# Nanobody design review: a DUF2283 target

The target is a DUF2283 domain-containing protein from Dermacoccus.

Target sequence: MNAPDGGVPADAVRLTFDGEADAAYVALGPDPGAGGVTRTVPVDLGGEPGIDVALDVDANGRLVGVEVLGASRLLAPEVLAAAHRLDD

Starting nanobody: QLQLVESGGGLVQPGGSLRLSCEASGFSDDVFRFYWYRQAPGKQRELVAFITYSGLTSYADSVKGRFTISRDNAKNTVYLQMNSLRPEDTAIYYCVTSEFYGYEFKLYWGKGTPVTVSS

Predicted structure:
Amino acid sequence: MNAPDGGVPADAVRLTFDGEADAAYVALGPDPGAGGVTRTVPVDLGGEPGIDVALDVDANGRLVGVEVLGASRLLAPEVLAAAHRLDD
Amino acid sequence: QLQLVESGGGLVQPGGSLRLSCEASGFSDDVFRFYWYRQAPGKQRELVAFITYSGLTSYADSVKGRFTISRDNAKNTVYLQMNSLRPEDTAIYYCVTSEFYGYEFKLYWGKGTPVTVSS
Repeated sequence: MNAPDGGVPADAVRLTFDGEADAAYVALGPDPGAGGVTRTVPVDLGGEPGIDVALDVDANGRLVGVEVLGASRLLAPEVLAAAHRLDD
Repeated sequence: QLQLVESGGGLVQPGGSLRLSCEASGFSDDVFRFYWYRQAPGKQRELVAFITYSGLTSYADSVKGRFTISRDNAKNTVYLQMNSLRPEDTAIYYCVTSEFYGYEFKLYWGKGTPVTVSS
């Protein structure tokens, strides 16, 4: 049987970007669902408006996602361009 | 059909209060996170606050201490209590939800409710 195409599951790490919200999300593993994230840690990186990143943590203490709020300010353009291609 | 219906906007004097609400319908699961964004004329949309499924809240510095976000998971509804309003709070306020759709994190936007703070 041939190895899976690409060698790494497509859902292991994913970056998405919503241009209207100017928000990007780094998903780390399978979709946890709304109730699967039991704790969120907001992070202020020292800029305005004071909410820059949200770290989503599951009941086992694992980091399952990172939301970047203000993505065009916080991420390089080539990173954002790659996120749009992952949505294709 | 997925819908976000905002209400509660209007005209208010400086120092006044408004309570916005937004009901989410047509979502198959509980909404992962609710946000309020706003857009003043000639400016980019900006995040005001968000609330997680478990009830953790976070606020932009410009509204801390004046605005309170809350949610009622049974009604799939989010609220924004806006106190001590200032003219610079004048904007269209948008209810936004997030949810995972398959393996994509996706945001859904309401149509917005206008808030005007002026004497």

All structures and binding outcomes here are computed; none comes from measurement.

## The CDR loops on the target's strands

The first step swaps F50N and Y103E into the binder. F50 rests on target I51 and L69, while Y103 lies against target R14, with a backbone hydrogen bond to it. Binding-wise, the variant is predicted to be impaired. No reliable pose emerges, so lost aromatic packing is only a plausible cause.

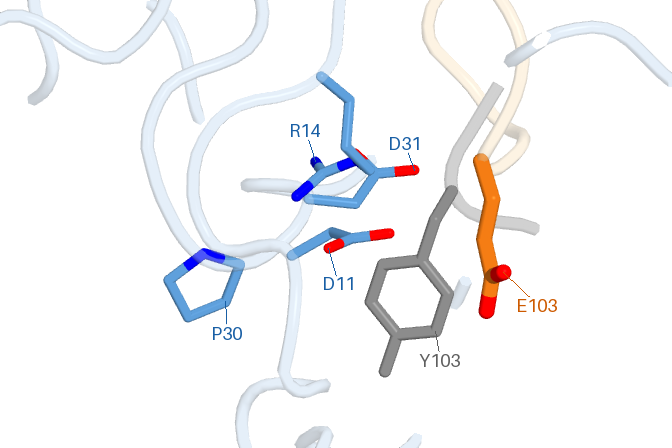
Y103E near target R14 and D31, with the old side chain gray, the new one orange and target residues blue. In every panel, a dashed line is a polar contact in that particular model; the text follows the consensus of the predictions, so the two can differ.

Next come R33Y and Y35F. Binder R33 forms salt bridges with target D56 and E67, and binder Y35 hydrogen-bonds to that same glutamate. There is reason to expect weaker binding. The pose is uncertain, but removing both the charge and Y35's hydroxyl probably leaves these acids poorly partnered.

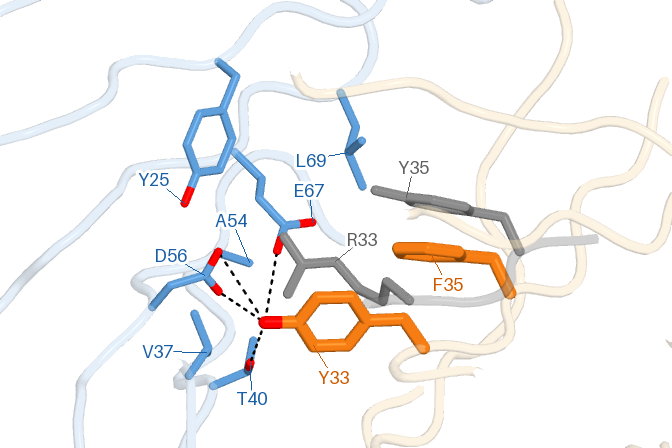
R33Y and Y35F near target D56 and E67.

V31M and Y59L replace residues that graze target A34 and I51, respectively. The model expects binding to hold, and the starting design remains the incumbent. Binder M31 finds no steady partner and L59 still grazes target I51, suggesting both positions are peripheral.

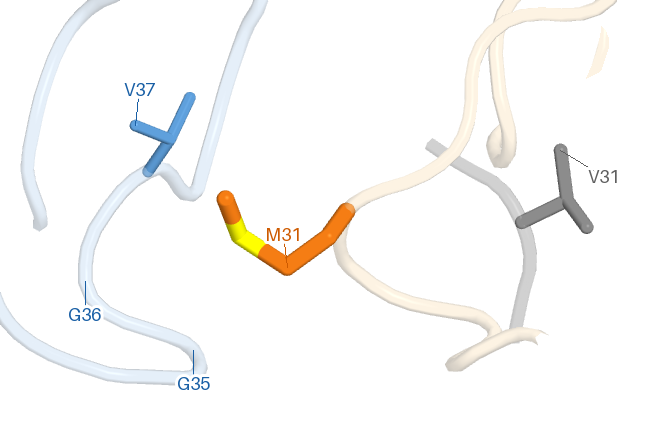
V31M near target G35, G36 and V37, with the old binder overlaid on the new pose.

L56Y replaces a leucine lying on target T40 and P42, and E104H a glutamate without steady contacts. Carrying both, the binder is modelled as roughly level with the incumbent, which stays. Binder Y56 keeps only target P42, while H104 reaches target T16 and H84; loss and gain may cancel.

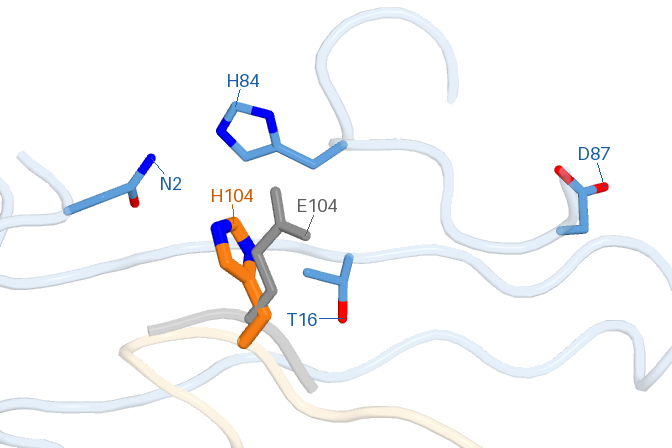
E104H near target T16 and H84.

S58R and F105Y follow. Binder S58 touches target I51, and F105 sits against target Y25 and E67. The pair is predicted to favor complex formation strongly and becomes the incumbent. Binder R58 adds packing against target P42, and Y105 keeps the ring contacts while hydrogen-bonding to target E67. Arginine's longer reach and a hydroxyl beside the carboxylate could both help; neither is tested alone.

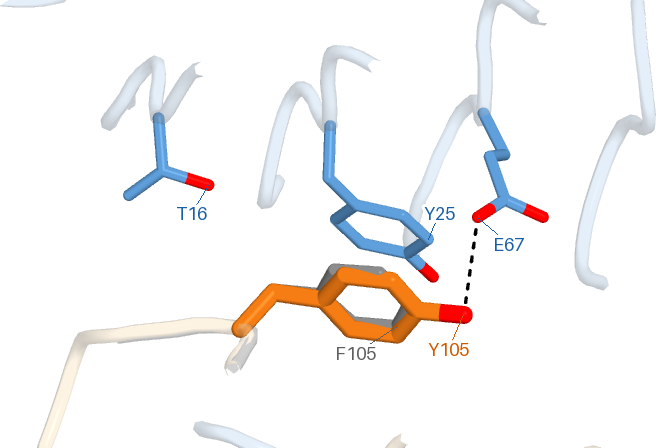
F105Y near target T16, Y25 and E67.

## CDR3, its neighbors and the target loop around D31

F100K replaces a ring nestled against target Y25, D31, P32 and G33, and Y103W replaces the tyrosine on target R14. Predicted binding is impaired. Binder K100 has no lasting contact, and W103 touches target D11, R14 and D31 without the backbone hydrogen bond. Lysine probably cannot replace phenylalanine's flat, nonpolar face.

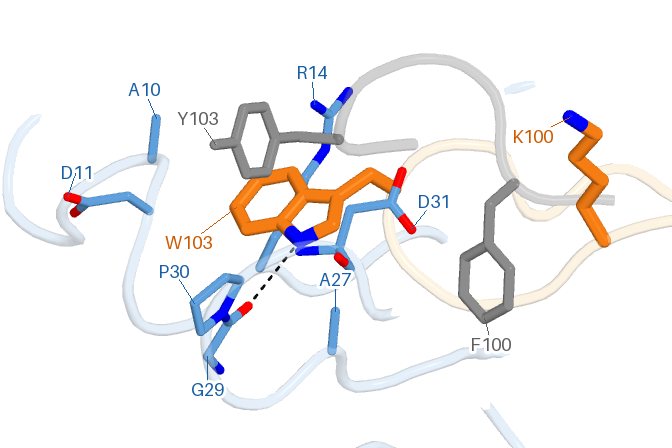
Y103W and F100K near target D11, R14 and D31.

G102S alters a glycine that brushes target D31, while Y103Q alters the partner of target R14. Binding is expected to weaken. Binder S102 still only brushes the target; Q103 makes backbone hydrogen bonds with target R14 and D31 but shifts its packing to the latter. Polar contacts may not compensate for the ring, though glycine's flexibility could matter too.

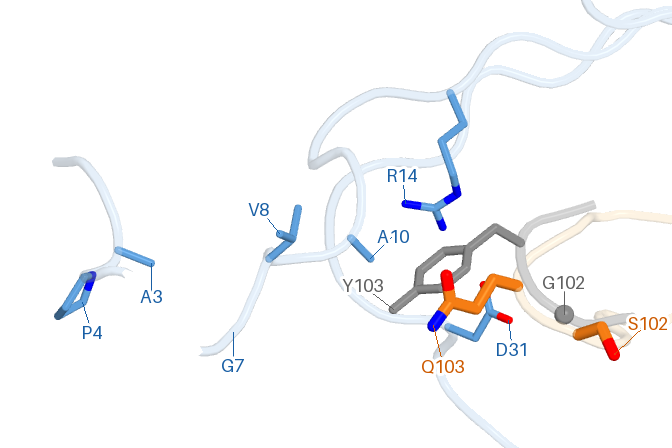
Y103Q and G102S near target R14 and D31.

F100K returns with Y103E, replacing the rings on target Y25 and R14. The model expects binding to fall sharply and yields no dependable pose. Only position 103 separates this from the F100K/Y103W variant, so glutamate appears less suitable than tryptophan, perhaps because it packs less and target D31 shares its charge.

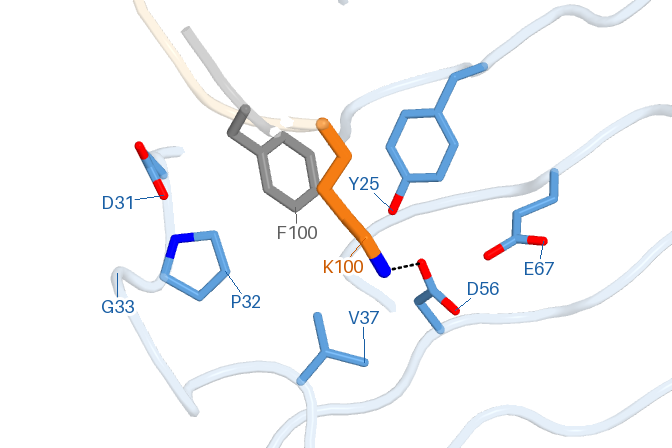
F100K near target Y25, D31 and P32.

D30Y and L107I change lightly engaged residues: D30 grazes target A34, and L107 target D18, A21 and A23. Carrying them, the binder falls far below the incumbent in predicted binding. Yet Y30 hydrogen-bonds to target D31 and the G33 backbone, and I107 meets target D18. Some contacts shift elsewhere, but nothing clearly explains so large a drop.

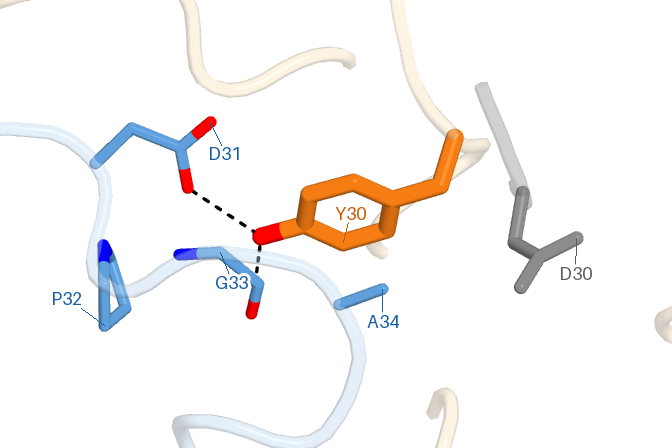
D30Y near target D31, G33 and A34.

Y53H and Y103P replace tyrosines, the first on target A34 and G35, the second on target R14. The pair likely disfavors complex formation in the model. Binder H53 disengages, and P103 only skims target D31. Proline lacks an aromatic ring and restricts the backbone, either of which could hurt.

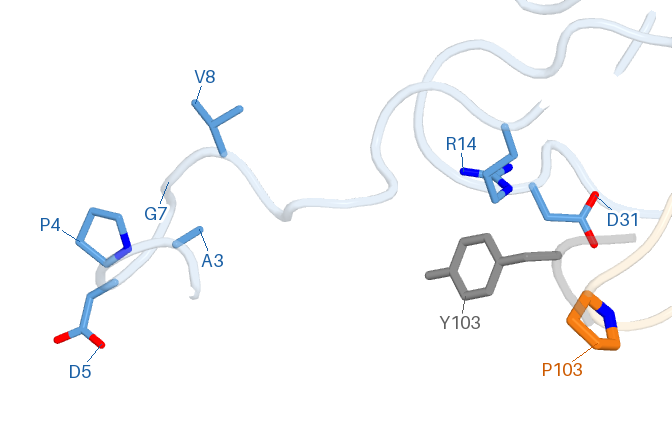
Y103P near target R14 and D31.

## The rim and the acidic center

V31I changes a residue grazing target A34, and L56I one lying on target T40 and P42. Binding-wise, this variant is computed to be impaired. Binder I31 has no steady contact, and I56 loses target T40. V31M and L56Y showed the same losses without an evident penalty, so contacts do not explain this result.

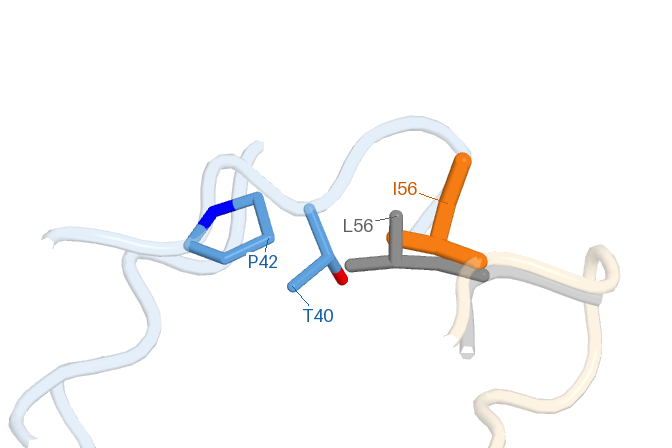
L56I near target T40 and P42.

Y53H is now paired with E104D. Binder Y53 rests on target A34 and G35, while E104 has no regular partner. There is reason to expect weaker binding. Binder D104 gains a salt bridge with target R14 and touches target T16 and L86, but H53 again disengages. The new ion pair apparently cannot offset the costs of these swaps.

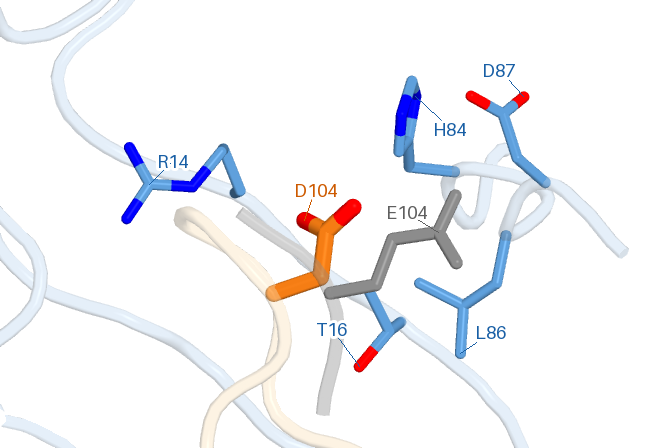
E104D near target R14, T16 and L86.

In CDR1, D30G replaces an aspartate brushing target A34, and F32L a ring on target A34, V37 and D56. The model expects binding to fall. Binder G30 makes no steady contact, and L32 keeps only target V37. Leucine may underfill the site, and glycine may loosen the loop.

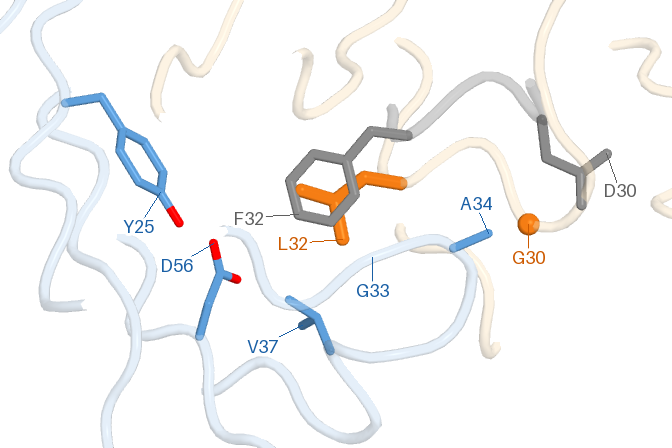
F32L and D30G near target A34, V37 and D56.

R33K alters the partner of target D56 and E67, and L107R the leucine skimming target D18, A21 and A23. With both, the binder is predicted to be severely impaired relative to the incumbent. K33 keeps both salt bridges, while R107 lies on target D18 and A21 and also bridges to target E67, against which binder Y105 no longer packs. Two cations may be crowding one carboxylate.

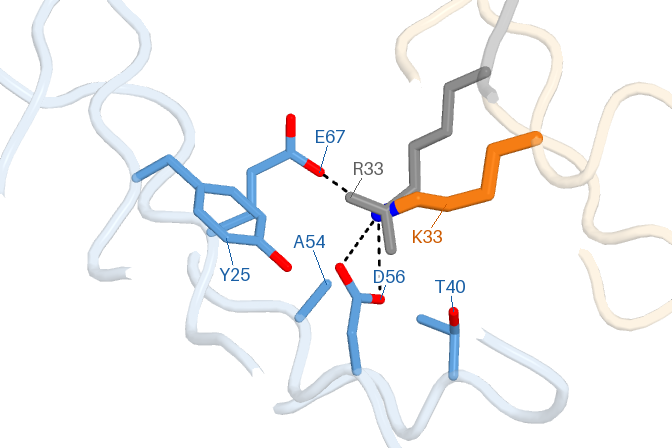
R33K near target D56 and E67.

D30W and E104N remove two binder acids, one grazing target A34, the other without steady contacts. The pair is expected to disfavor complex formation. W30 covers target A34 and G35, where binder F32 and Y53 lose contacts, and N104 just reaches target R14. The tryptophan may merely displace existing packing.

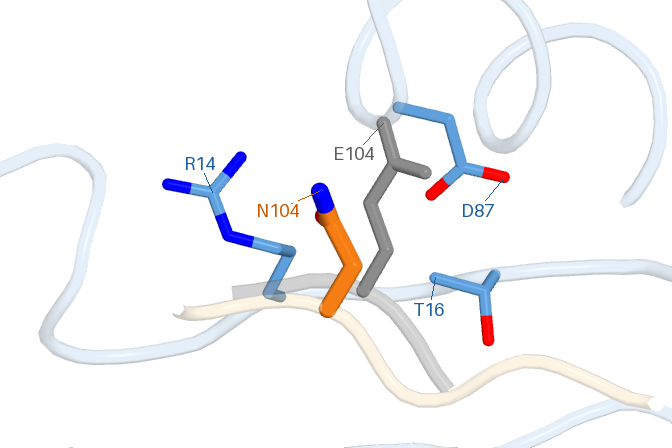
E104N near target R14 and T16.

D30S and Y103N revisit the light contact with target A34 and the ring on target R14. Modelled binding is greatly impaired. Binder S30 still grazes target A34, and N103 retains the backbone hydrogen bond to target R14 but loses the packing. This suggests that the ring matters more than that bond, although D30S may contribute.

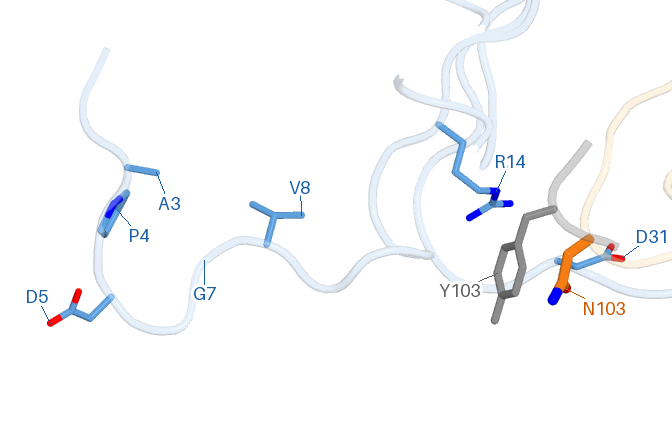
Y103N near target R14 and D31.

Y53L replaces the tyrosine on target A34 and G35, and L107Y the leucine barely reaching target D18, A21 and A23. There is reason to expect stronger binding, and this becomes the incumbent. Binder L53 disengages, but Y107 settles against target D18, A21 and A23 and hydrogen-bonds to target E67, as binder Y105 gives up that bond. Binder E104 gains a salt bridge with target R14, while Y103 loses its backbone bond there. Y107 plausibly helps by filling space and offering a neutral donor, though the swaps are not separated.

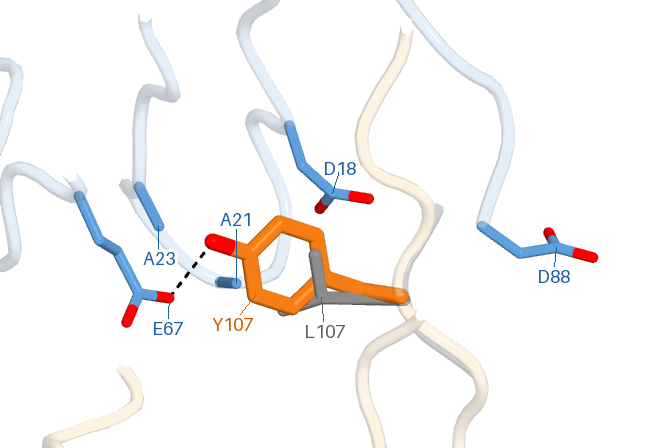
L107Y near target D18, A21, A23 and E67.

R33K is next combined with F100W. Binder R33 bridges target D56 and E67 and hydrogen-bonds to target T40; F100 touches target Y25, D31, P32 and V37. The model expects binding to hold, so the incumbent stays. K33 keeps the bridges but loses target T40, while W100 trades target V37 for A27, P30 and V64. Either both swaps are tolerated or their effects cancel.

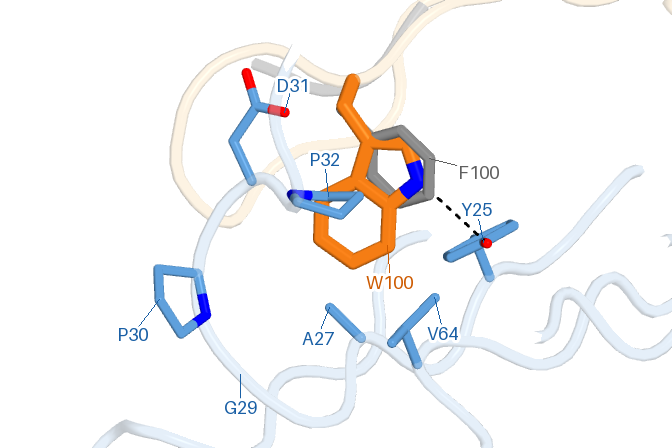
F100W near target Y25, A27, P30 and V64.

## The whole interface

The best design carries Y53L, S58R, F105Y and L107Y. It is predicted to bind far better than the start, with moderate confidence in its modelled interface.

Final sequence: QLQLVESGGGLVQPGGSLRLSCEASGFSDDVFRFYWYRQAPGKQRELVAFITLSGLTRYADSVKGRFTISRDNAKNTVYLQMNSLRPEDTAIYYCVTSEFYGYEYKYYWGKGTPVTVSS

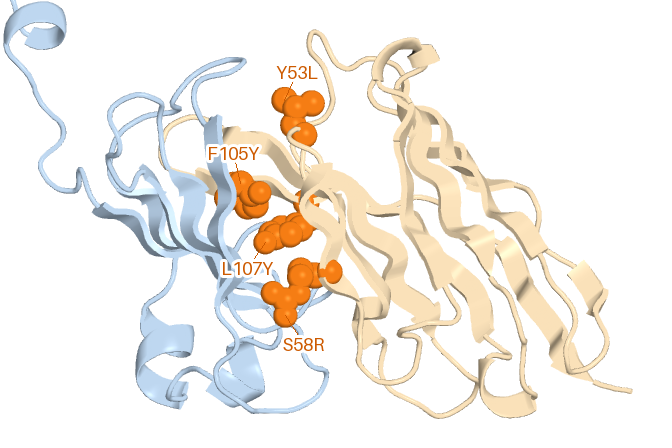
The final complex, with the target pale blue, the binder pale orange and the changed side chains as orange spheres.

The predictions favor meeting target D56 and E67 with a cation at binder position 33 and tyrosines at 35, 105 and 107. They also favor aromatic bulk at binder 100 against target Y25 and P32, tyrosine at 103 against target R14, and phenylalanine at 32 against target V37. Binder L47, F50, L56 and R58 supply packing across target P42, I51 and L69, while the binder's framework residues Y37, R45 and W109 cover target E20 and A21.

Because the swaps come in pairs, individual preferences remain inferences. With that caution, the predictions argue against lysine at binder 100, nonaromatic residues at 103, and arginine or isoleucine at 107. They also favor keeping binder D30, since every variant replacing it fares worse, even those that add contacts there.